Engineer: The target is the bacterial molybdopterin synthase sulfur carrier subunit: MEIEVKLFATLRDYLPKGSSRFSCKMKVDGSTRVQDILSRLKIPEEMPKIILVNGVHGKKDQLLKEGDVLSIFPPVAGG

The starting antibody Fv, with heavy (HC) and light (LC) chains each numbered sequentially, is: VH: QITLKESGPTLVKPTQTLTLTCTFSGFLLGSIVDEDSWIRQPPGKALEWLASIIDEDAEFYNPSLKSRLTVTKDTSKNQVVLTMTNMDPVDTATYYCARFDDDYNGYWGQGTLVTVSS VL: DIQMTQSPSSLSTSVGDRVTITCRASQDIRYYLAWYQQKPGKAPKLLIYDATSLQSGVASRFSGSGSGTDFTFTISSLQPEDVATYFCQQDREIQLTFGQGTKLEIK

Folding the sequences together gives this model.
Amino acid sequence: MEIEVKLFATLRDYLPKGSSRFSCKMKVDGSTRVQDILSRLKIPEEMPKIILVNGVHGKKDQLLKEGDVLSIFPPVAGG
Amino acid sequence: QITLKESGPTLVKPTQTLTLTCTFSGFLLGSIVDEDSWIRQPPGKALEWLASIIDEDAEFYNPSLKSRLTVTKDTSKNQVVLTMTNMDPVDTATYYCARFDDDYNGYWGQGTLVTVSS
Amino acid sequence: DIQMTQSPSSLSTSVGDRVTITCRASQDIRYYLAWYQQKPGKAPKLLIYDATSLQSGVASRFSGSGSGTDFTFTISSLQPEDVATYFCQQDREIQLTFGQGTKLEIK
């Protein structure tokens, strides 16, 4: 089972070696949640972030399935 | 072949609201989640980022202009739309839409000059 | 926000000369820096991405170096078609910021 993970702006620091500009593919199983992906990528749990799953706001405890697109952004911040 | 084209008024009066539309051709908006941006350039000055939309629910705005800007994505019309309220002569600029993809490509419209004057 | 300071603001030199333009970020942007060429009445064209990587289809006389806060763009041997304004741009943050540009002319 495989998903696509997209990381934007400063979150691109957490992309694995060999990733595209802002995406990578990750293998998951039927019990994998968004927070598990964050942990595998070493993205700090306390970091403010916006999470989309297939273009819709998602939660960190949401289950992931084959072909899902997980997009993660830093929040809107002043410069 | 992917192309972007800006459309909207080229002359507005101070205090009016500007609405600019970016129309995509050769690509279905919503088939791939990439960054779509509005960027302006006053005559002879640096480019200035205005707003980005990555999906219908992920909008980002220049903090100095945030109260004046709205960006939306309409995948049924293959368009990204910028609205900017309370236009002032200092907002006179060429306005570009752009898409930045996962392969380091940047697709820019040709730009549209918007003049704000009485 | 991250401010980009570019130097020089204009440069006049001869065909065949080496051209160097510098860009400084107000804070660490690692390698998240691009260089663009812009000709009058046209949109910017990407030349260099991630500070040092040459974009596909761009001539090998263009190059970039640096990381962190200090970056350099080089044209190894200036050609007549290189007359343009050149910008740096950071994309470490969603809020993109650009250098003020360097207008390059031939004597």

Analyst: All structures here are computed, and the effects on binding are predictions that no experiment has tested.

Engineer: Is the LC Y32S mutant a gain or a loss for binding?

Analyst: A predicted wash. LC Tyr32 rests against target Arg12 and hydrogen-bonds to target Asp13, whereas the small serine only grazes Arg12. New contacts from HC Asp55 to target Leu52 and Ser71 may compensate. The starting design remains the current lead.

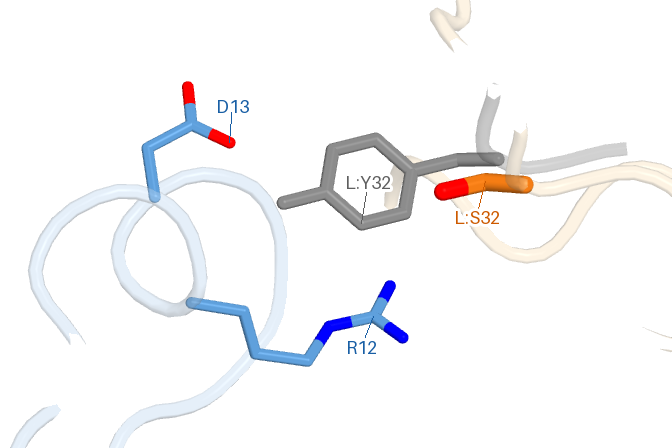
LC Y32S beside target Arg12 and Asp13, with the old side chain gray, the new one orange and target residues blue. Dashes in these pictures mark polar contacts in a single prediction; the text goes by what most predictions agree on, which may be fewer bonds.

Engineer: Does the mutant with HC D55W, D57E and D101N bind more tightly than the current lead?

Analyst: No, predicted binding is weaker, so it is dropped. HC Trp55 settles against target Leu52 and Gly55, and HC Glu57 hydrogen-bonds to target His57. However, HC residues 101 and 102 lose the hydrogen bonds from their backbones to target Arg21, which may outweigh those additions.

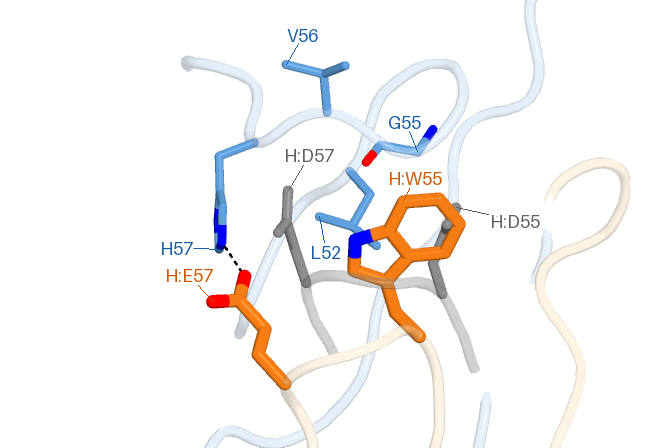
HC D55W and D57E near target Leu52, Gly55 and His57.

Engineer: What's the effect of LC R92S with I94N?

Analyst: Negative, by prediction, and neither is kept. LC Arg92 pairs backbones with target Thr10 and forms a salt bridge with target Asp13, while serine holds no stable contact. LC Asn94 exchanges packing against target Ala9 for a hydrogen bond to the target's Thr10 backbone. The binder also shifts, suggesting that this loop helps position it.

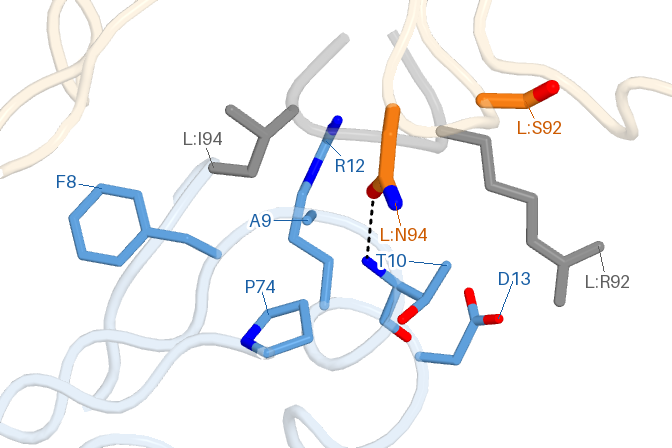
LC R92S and I94N near target Ala9, Thr10 and Asp13.

Engineer: Is HC D57N harmful or helpful?

Analyst: Helpful, the prediction says. HC Asp57 only skims target Gly55 and His57, but asparagine hydrogen-bonds to the Gly55 backbone. Its amide can donate a hydrogen bond, which a charged aspartate cannot, and that may help in this setting. This mutant becomes the current lead.

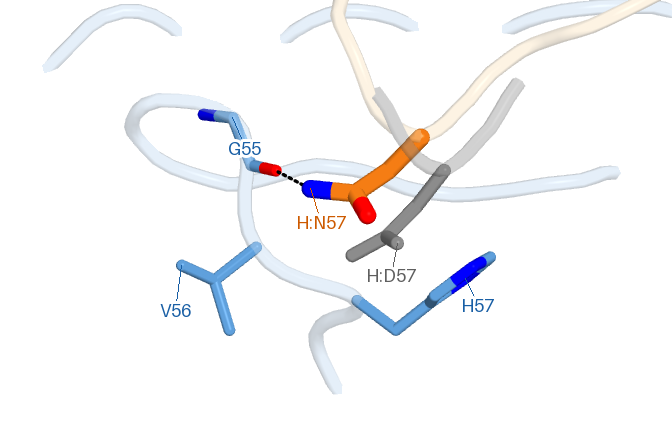
HC D57N beside target Gly55, Val56 and His57.

Engineer: Would you call HC D34N with LC D91R a gain or a loss?

Analyst: A large predicted loss, so the lead stands. The mutant has no reliable modeled placement, leaving only the old contacts to go on. HC Asp34 hardly reaches target Phe22, but LC Asp91 forms salt bridges with target Arg12 and Arg21. Another arginine between those positive charges would plausibly be repelled.

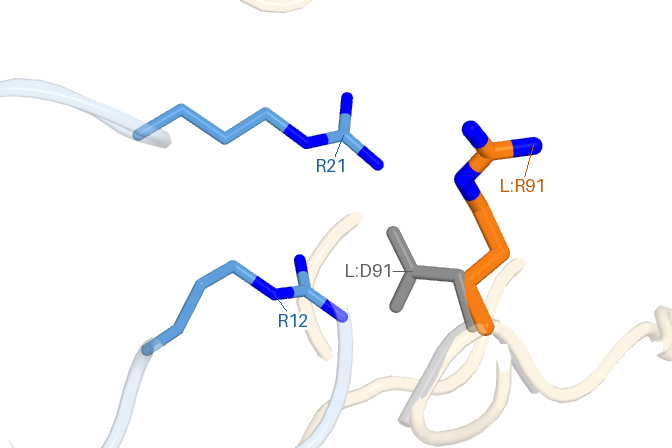
LC D91R with target Arg12 and Arg21.

Engineer: Does HC D34S with LC R92Y tighten binding?

Analyst: Yes, modeled binding is tighter, and both changes carry forward. LC Tyr92 keeps the backbone bond and packing with target Thr10, though the salt bridge to target Asp13 goes. HC Ser34 has no lasting contact, but HC Val33 now lies against target Phe8 and Phe22, and HC Glu35 against Phe22. That packing may offset the contacts lost at target Lys6 and Ala9, although neither change can be credited alone.

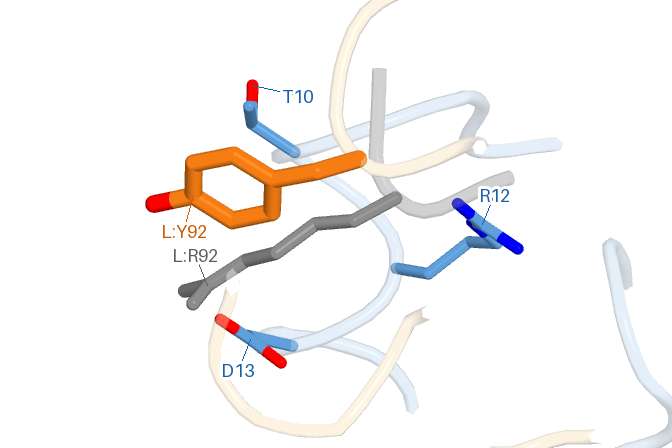
LC R92Y near target Thr10, Arg12 and Asp13.

Engineer: In brief, what's the effect of HC D55I, N57I and D101L?

Analyst: Strongly negative in the prediction, so all are discarded. The isoleucines find hydrophobic partners in target Phe8 and Leu52. The price is HC Asp55's salt bridge with target Lys6, HC Asn57's hydrogen bond to target Gly55, and HC Asp101's backbone bond to target Arg21. Greasy contact seems a poor substitute for this polar set.

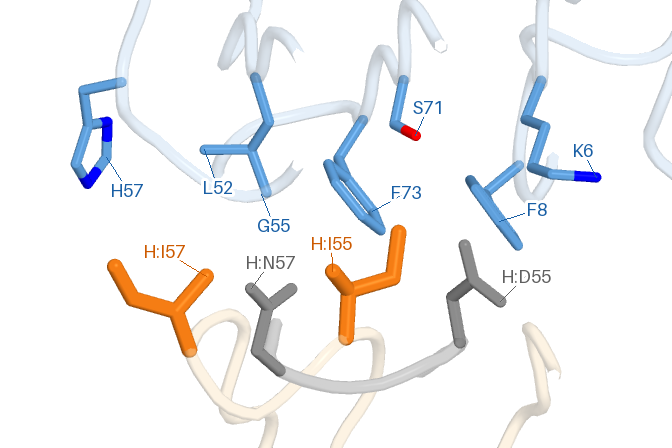
HC D55I and N57I near target Lys6, Phe8, Leu52 and Gly55.

Engineer: Is HC N57D with LC E93T harmful or helpful?

Analyst: Helpful, as modeled, making this the current lead. The restored HC Asp57 leans on target Gly55 without the hydrogen bond, so that bond appears dispensable here. LC Thr93 only brushes target Ala9 and Thr10, while LC Ile94 regains its packing against Ala9. Removing a charge may let that loop settle, but the contacts explain little.

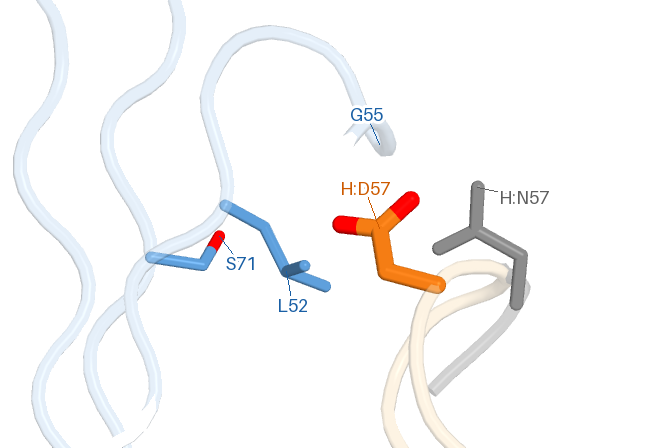
HC N57D near target Leu52, Gly55 and Ser71.

Engineer: Is HC E35Q with LC D91W and Y92S a gain or a loss?

Analyst: A heavy predicted loss, and the lead is unchanged. No dependable bound structure emerges. In the lead, HC Glu35 touches target Phe8 and Phe22, LC Tyr92 holds target Thr10, and LC Asp91 pairs with target Arg12 and Arg21. Bulky, neutral tryptophan cannot make those salt bridges, though the other changes may contribute.

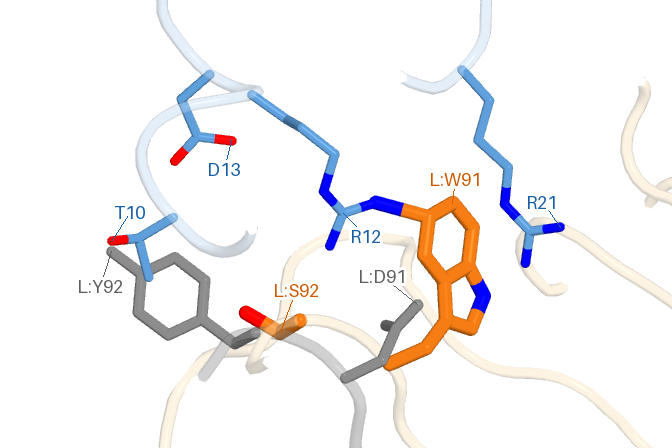
LC D91W and Y92S with target Thr10, Arg12, Asp13 and Arg21.

Engineer: Does the mutant with HC D102N and LC I94Y bind more tightly?

Analyst: No, it is expected to bind more weakly and is set aside. HC Asn102 preserves the contacts with target Arg21, Phe22 and Ser23. LC Tyr94 adds a hydrogen bond to the target's Pro74 backbone but leaves target Val76. Some HC packing against target Phe8, Gly55 and Phe73 also disappears, so the cost may lie in the overall fit.

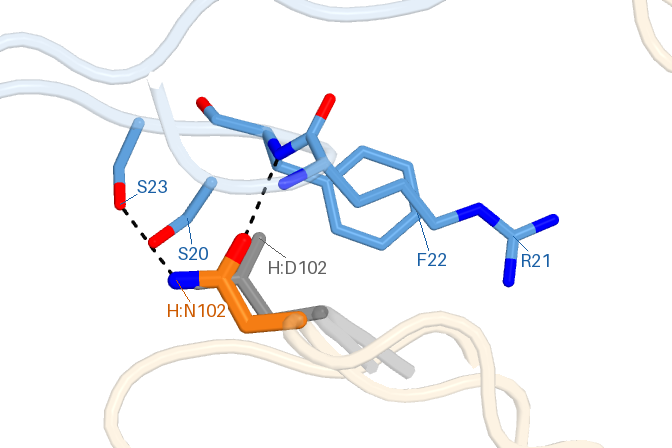
HC D102N beside target Arg21, Phe22 and Ser23.

Engineer: What do HC E35I and LC T93G do to binding?

Analyst: Neutral is the prediction, and the lead stays. HC Ile35 meets target Phe8 and Phe22 as glutamate does, suggesting that this contact needs no charge. LC residue 93 stays at the fringe near target Ala9, with or without a side chain.

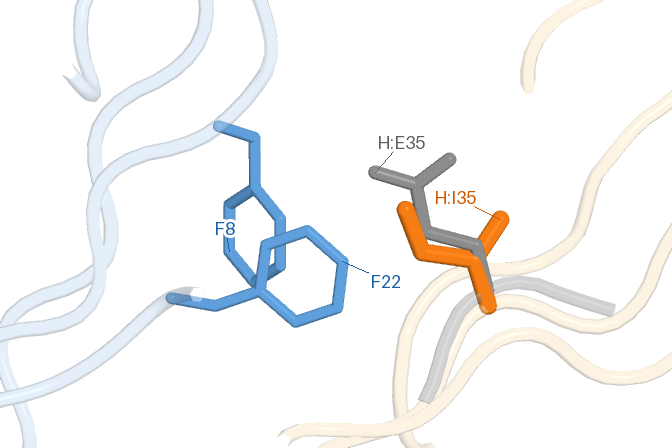
HC E35I beside target Phe8 and Phe22.

Engineer: Is HC E35M harmful or helpful?

Analyst: Neither, by prediction, so HC Glu35 remains. Methionine only grazes target Phe8 and no longer meets target Phe22, while HC Pro63 picks up target Gly78. With acidic, branched and flexible side chains faring alike, this position looks tolerant.

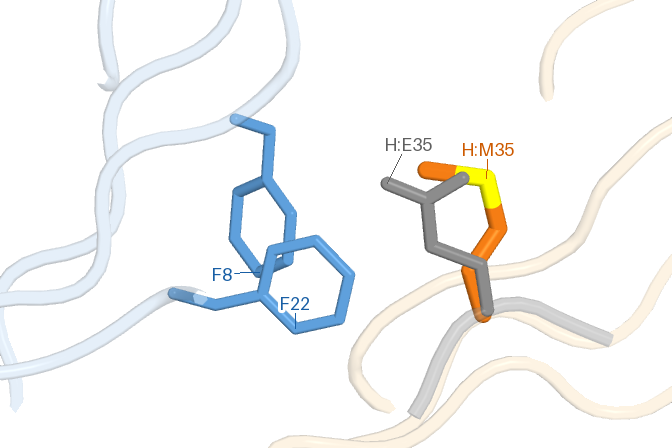
HC E35M beside target Phe8 and Phe22.

Engineer: Do HC V33D, I54T and D57G add up to a gain or a loss?

Analyst: A predicted gain, and this becomes the current lead. HC Asp33 gives up valine's contact with target Phe8 but forms a salt bridge with target Lys6, despite the like charge of target Glu4 nearby. HC Thr54 retains the packing against target Phe8 and Phe73, and HC Gly57 lets go of target Gly55.

Around them, HC Glu35 loses its packing, and HC Glu56 takes over from HC Asp55 at target Lys6 while hydrogen-bonding to target Ser71. Flanking the lysine with acids is a plausible benefit, perhaps aided by glycine's flexibility, but no change is tested alone.

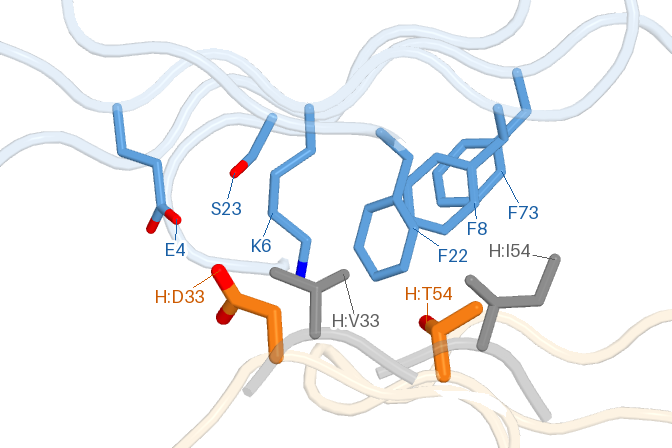
HC V33D and I54T near target Glu4, Lys6, Phe8, Phe22 and Phe73.

Engineer: Does HC F60Y with LC Q95P bind more tightly than the current lead?

Analyst: No, predicted binding is far weaker, and both are dropped. The mutant's placement is too uncertain to read contacts from. HC Phe60 normally lies against target Phe73 and Val76, where an added hydroxyl could be awkward. LC Gln95 scarcely meets the target, but proline could distort its loop. Either might be responsible.

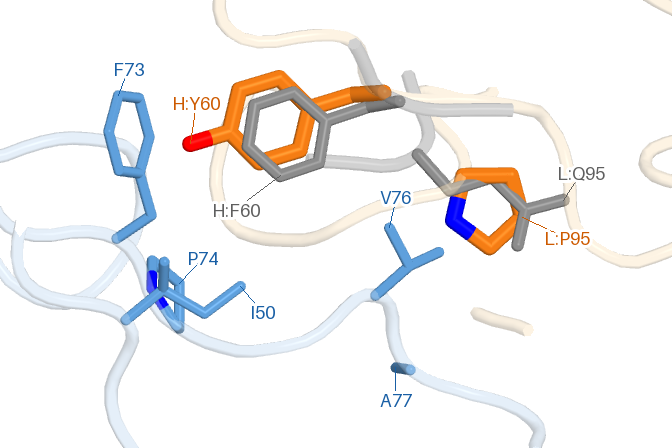
HC F60Y and LC Q95P laid onto the earlier design's pose, near target Phe73, Val76 and Ala77.

Engineer: What's the effect of HC S34T with D102S, briefly?

Analyst: Sharply negative, as computed, so the lead holds. HC Asp102 hydrogen-bonds along target Arg21, Phe22 and Ser23. Serine keeps only the backbone pairing with Arg21 and the packing against Phe22, probably because it is too short for the rest. HC Thr34 stays marginal, like the serine it replaces, and some packing against target Phe73 is lost too.

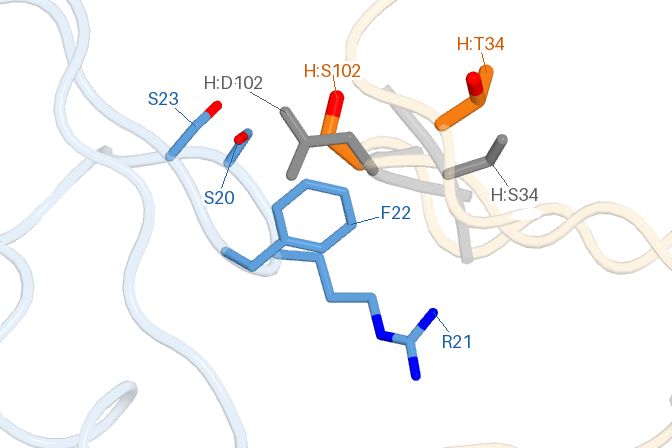
HC S34T and D102S near target Arg21, Phe22 and Ser23.

Engineer: Is HC E56S with LC T93E harmful or helpful?

Analyst: Very harmful, according to the prediction, and neither is kept. HC Ser56 loses glutamate's salt bridge with target Lys6, its hydrogen bond to target Ser71 and its packing against target Phe73. HC Asp55 returns to the lysine, but hydrogen bonds to target Arg21 and Ser23 are lost as well. Shorter reach is a likely cause, although LC Glu93, hardly in contact, may share the blame.

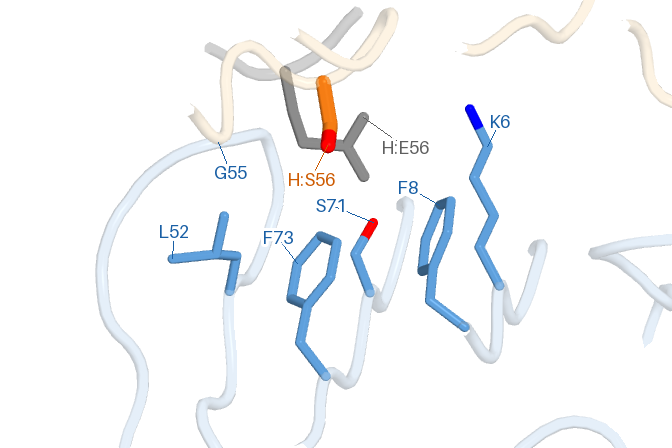
HC E56S near target Lys6, Ser71 and Phe73.

Engineer: Is HC D101Y with Y104T a gain or a loss, in your view?

Analyst: A large predicted loss, leaving the lead in place. No trustworthy arrangement of the complex emerges. Both original residues engage target Arg21, HC Asp101 through its backbone and HC Tyr104 by packing. Replacing the acid with a bulky ring while shrinking the tyrosine may dismantle that arginine's seat.

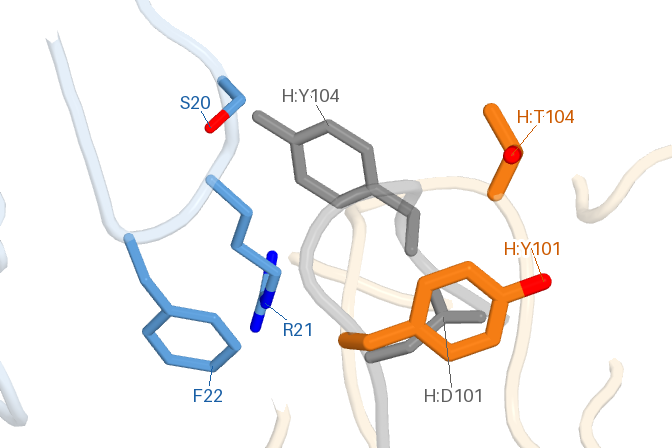
HC D101Y and Y104T with target Ser20, Arg21 and Phe22.

Engineer: Which design is best overall?

Analyst: The one carrying HC V33D, D34S, I54T and D57G with LC R92Y and E93T. It is predicted to bind far better than the start, with a confidently modeled interface. Its sequence is: VH: QITLKESGPTLVKPTQTLTLTCTFSGFLLGSIDSEDSWIRQPPGKALEWLASITDEGAEFYNPSLKSRLTVTKDTSKNQVVLTMTNMDPVDTATYYCARFDDDYNGYWGQGTLVTVSS VL: DIQMTQSPSSLSTSVGDRVTITCRASQDIRYYLAWYQQKPGKAPKLLIYDATSLQSGVASRFSGSGSGTDFTFTISSLQPEDVATYFCQQDYTIQLTFGQGTKLEIK

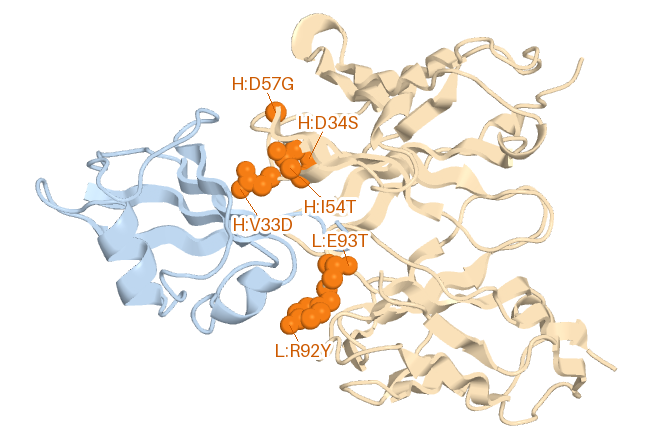
The whole final complex, with the target pale blue, the binder pale orange and side chains that differ from the start as orange spheres.

Engineer: What does this target want from a binder?

Analyst: The predictions favor acids facing its basic residues: HC Asp33 and Glu56 at target Lys6, and LC Asp91 at target Arg12 and Arg21. They also favor HC Asp101 and Tyr104 around Arg21, and a side chain like HC Asp102 that can hydrogen-bond along target Arg21 to Ser23.

The target's hydrophobic surface, including Phe8, Ala9, Phe73 and Val76, suits close packing from HC Thr54, Ala58 and Phe60 and LC Ile94. LC position 92 seems to prefer a large side chain, such as tyrosine, against target Thr10. HC position 35 and LC position 32 allow some latitude.

The predictions argue against positive charge or bulk at LC 91, serine at HC 56 or 102, and trading polar contacts for hydrophobic ones. Those warnings come from combined changes, so each position's share remains an inference.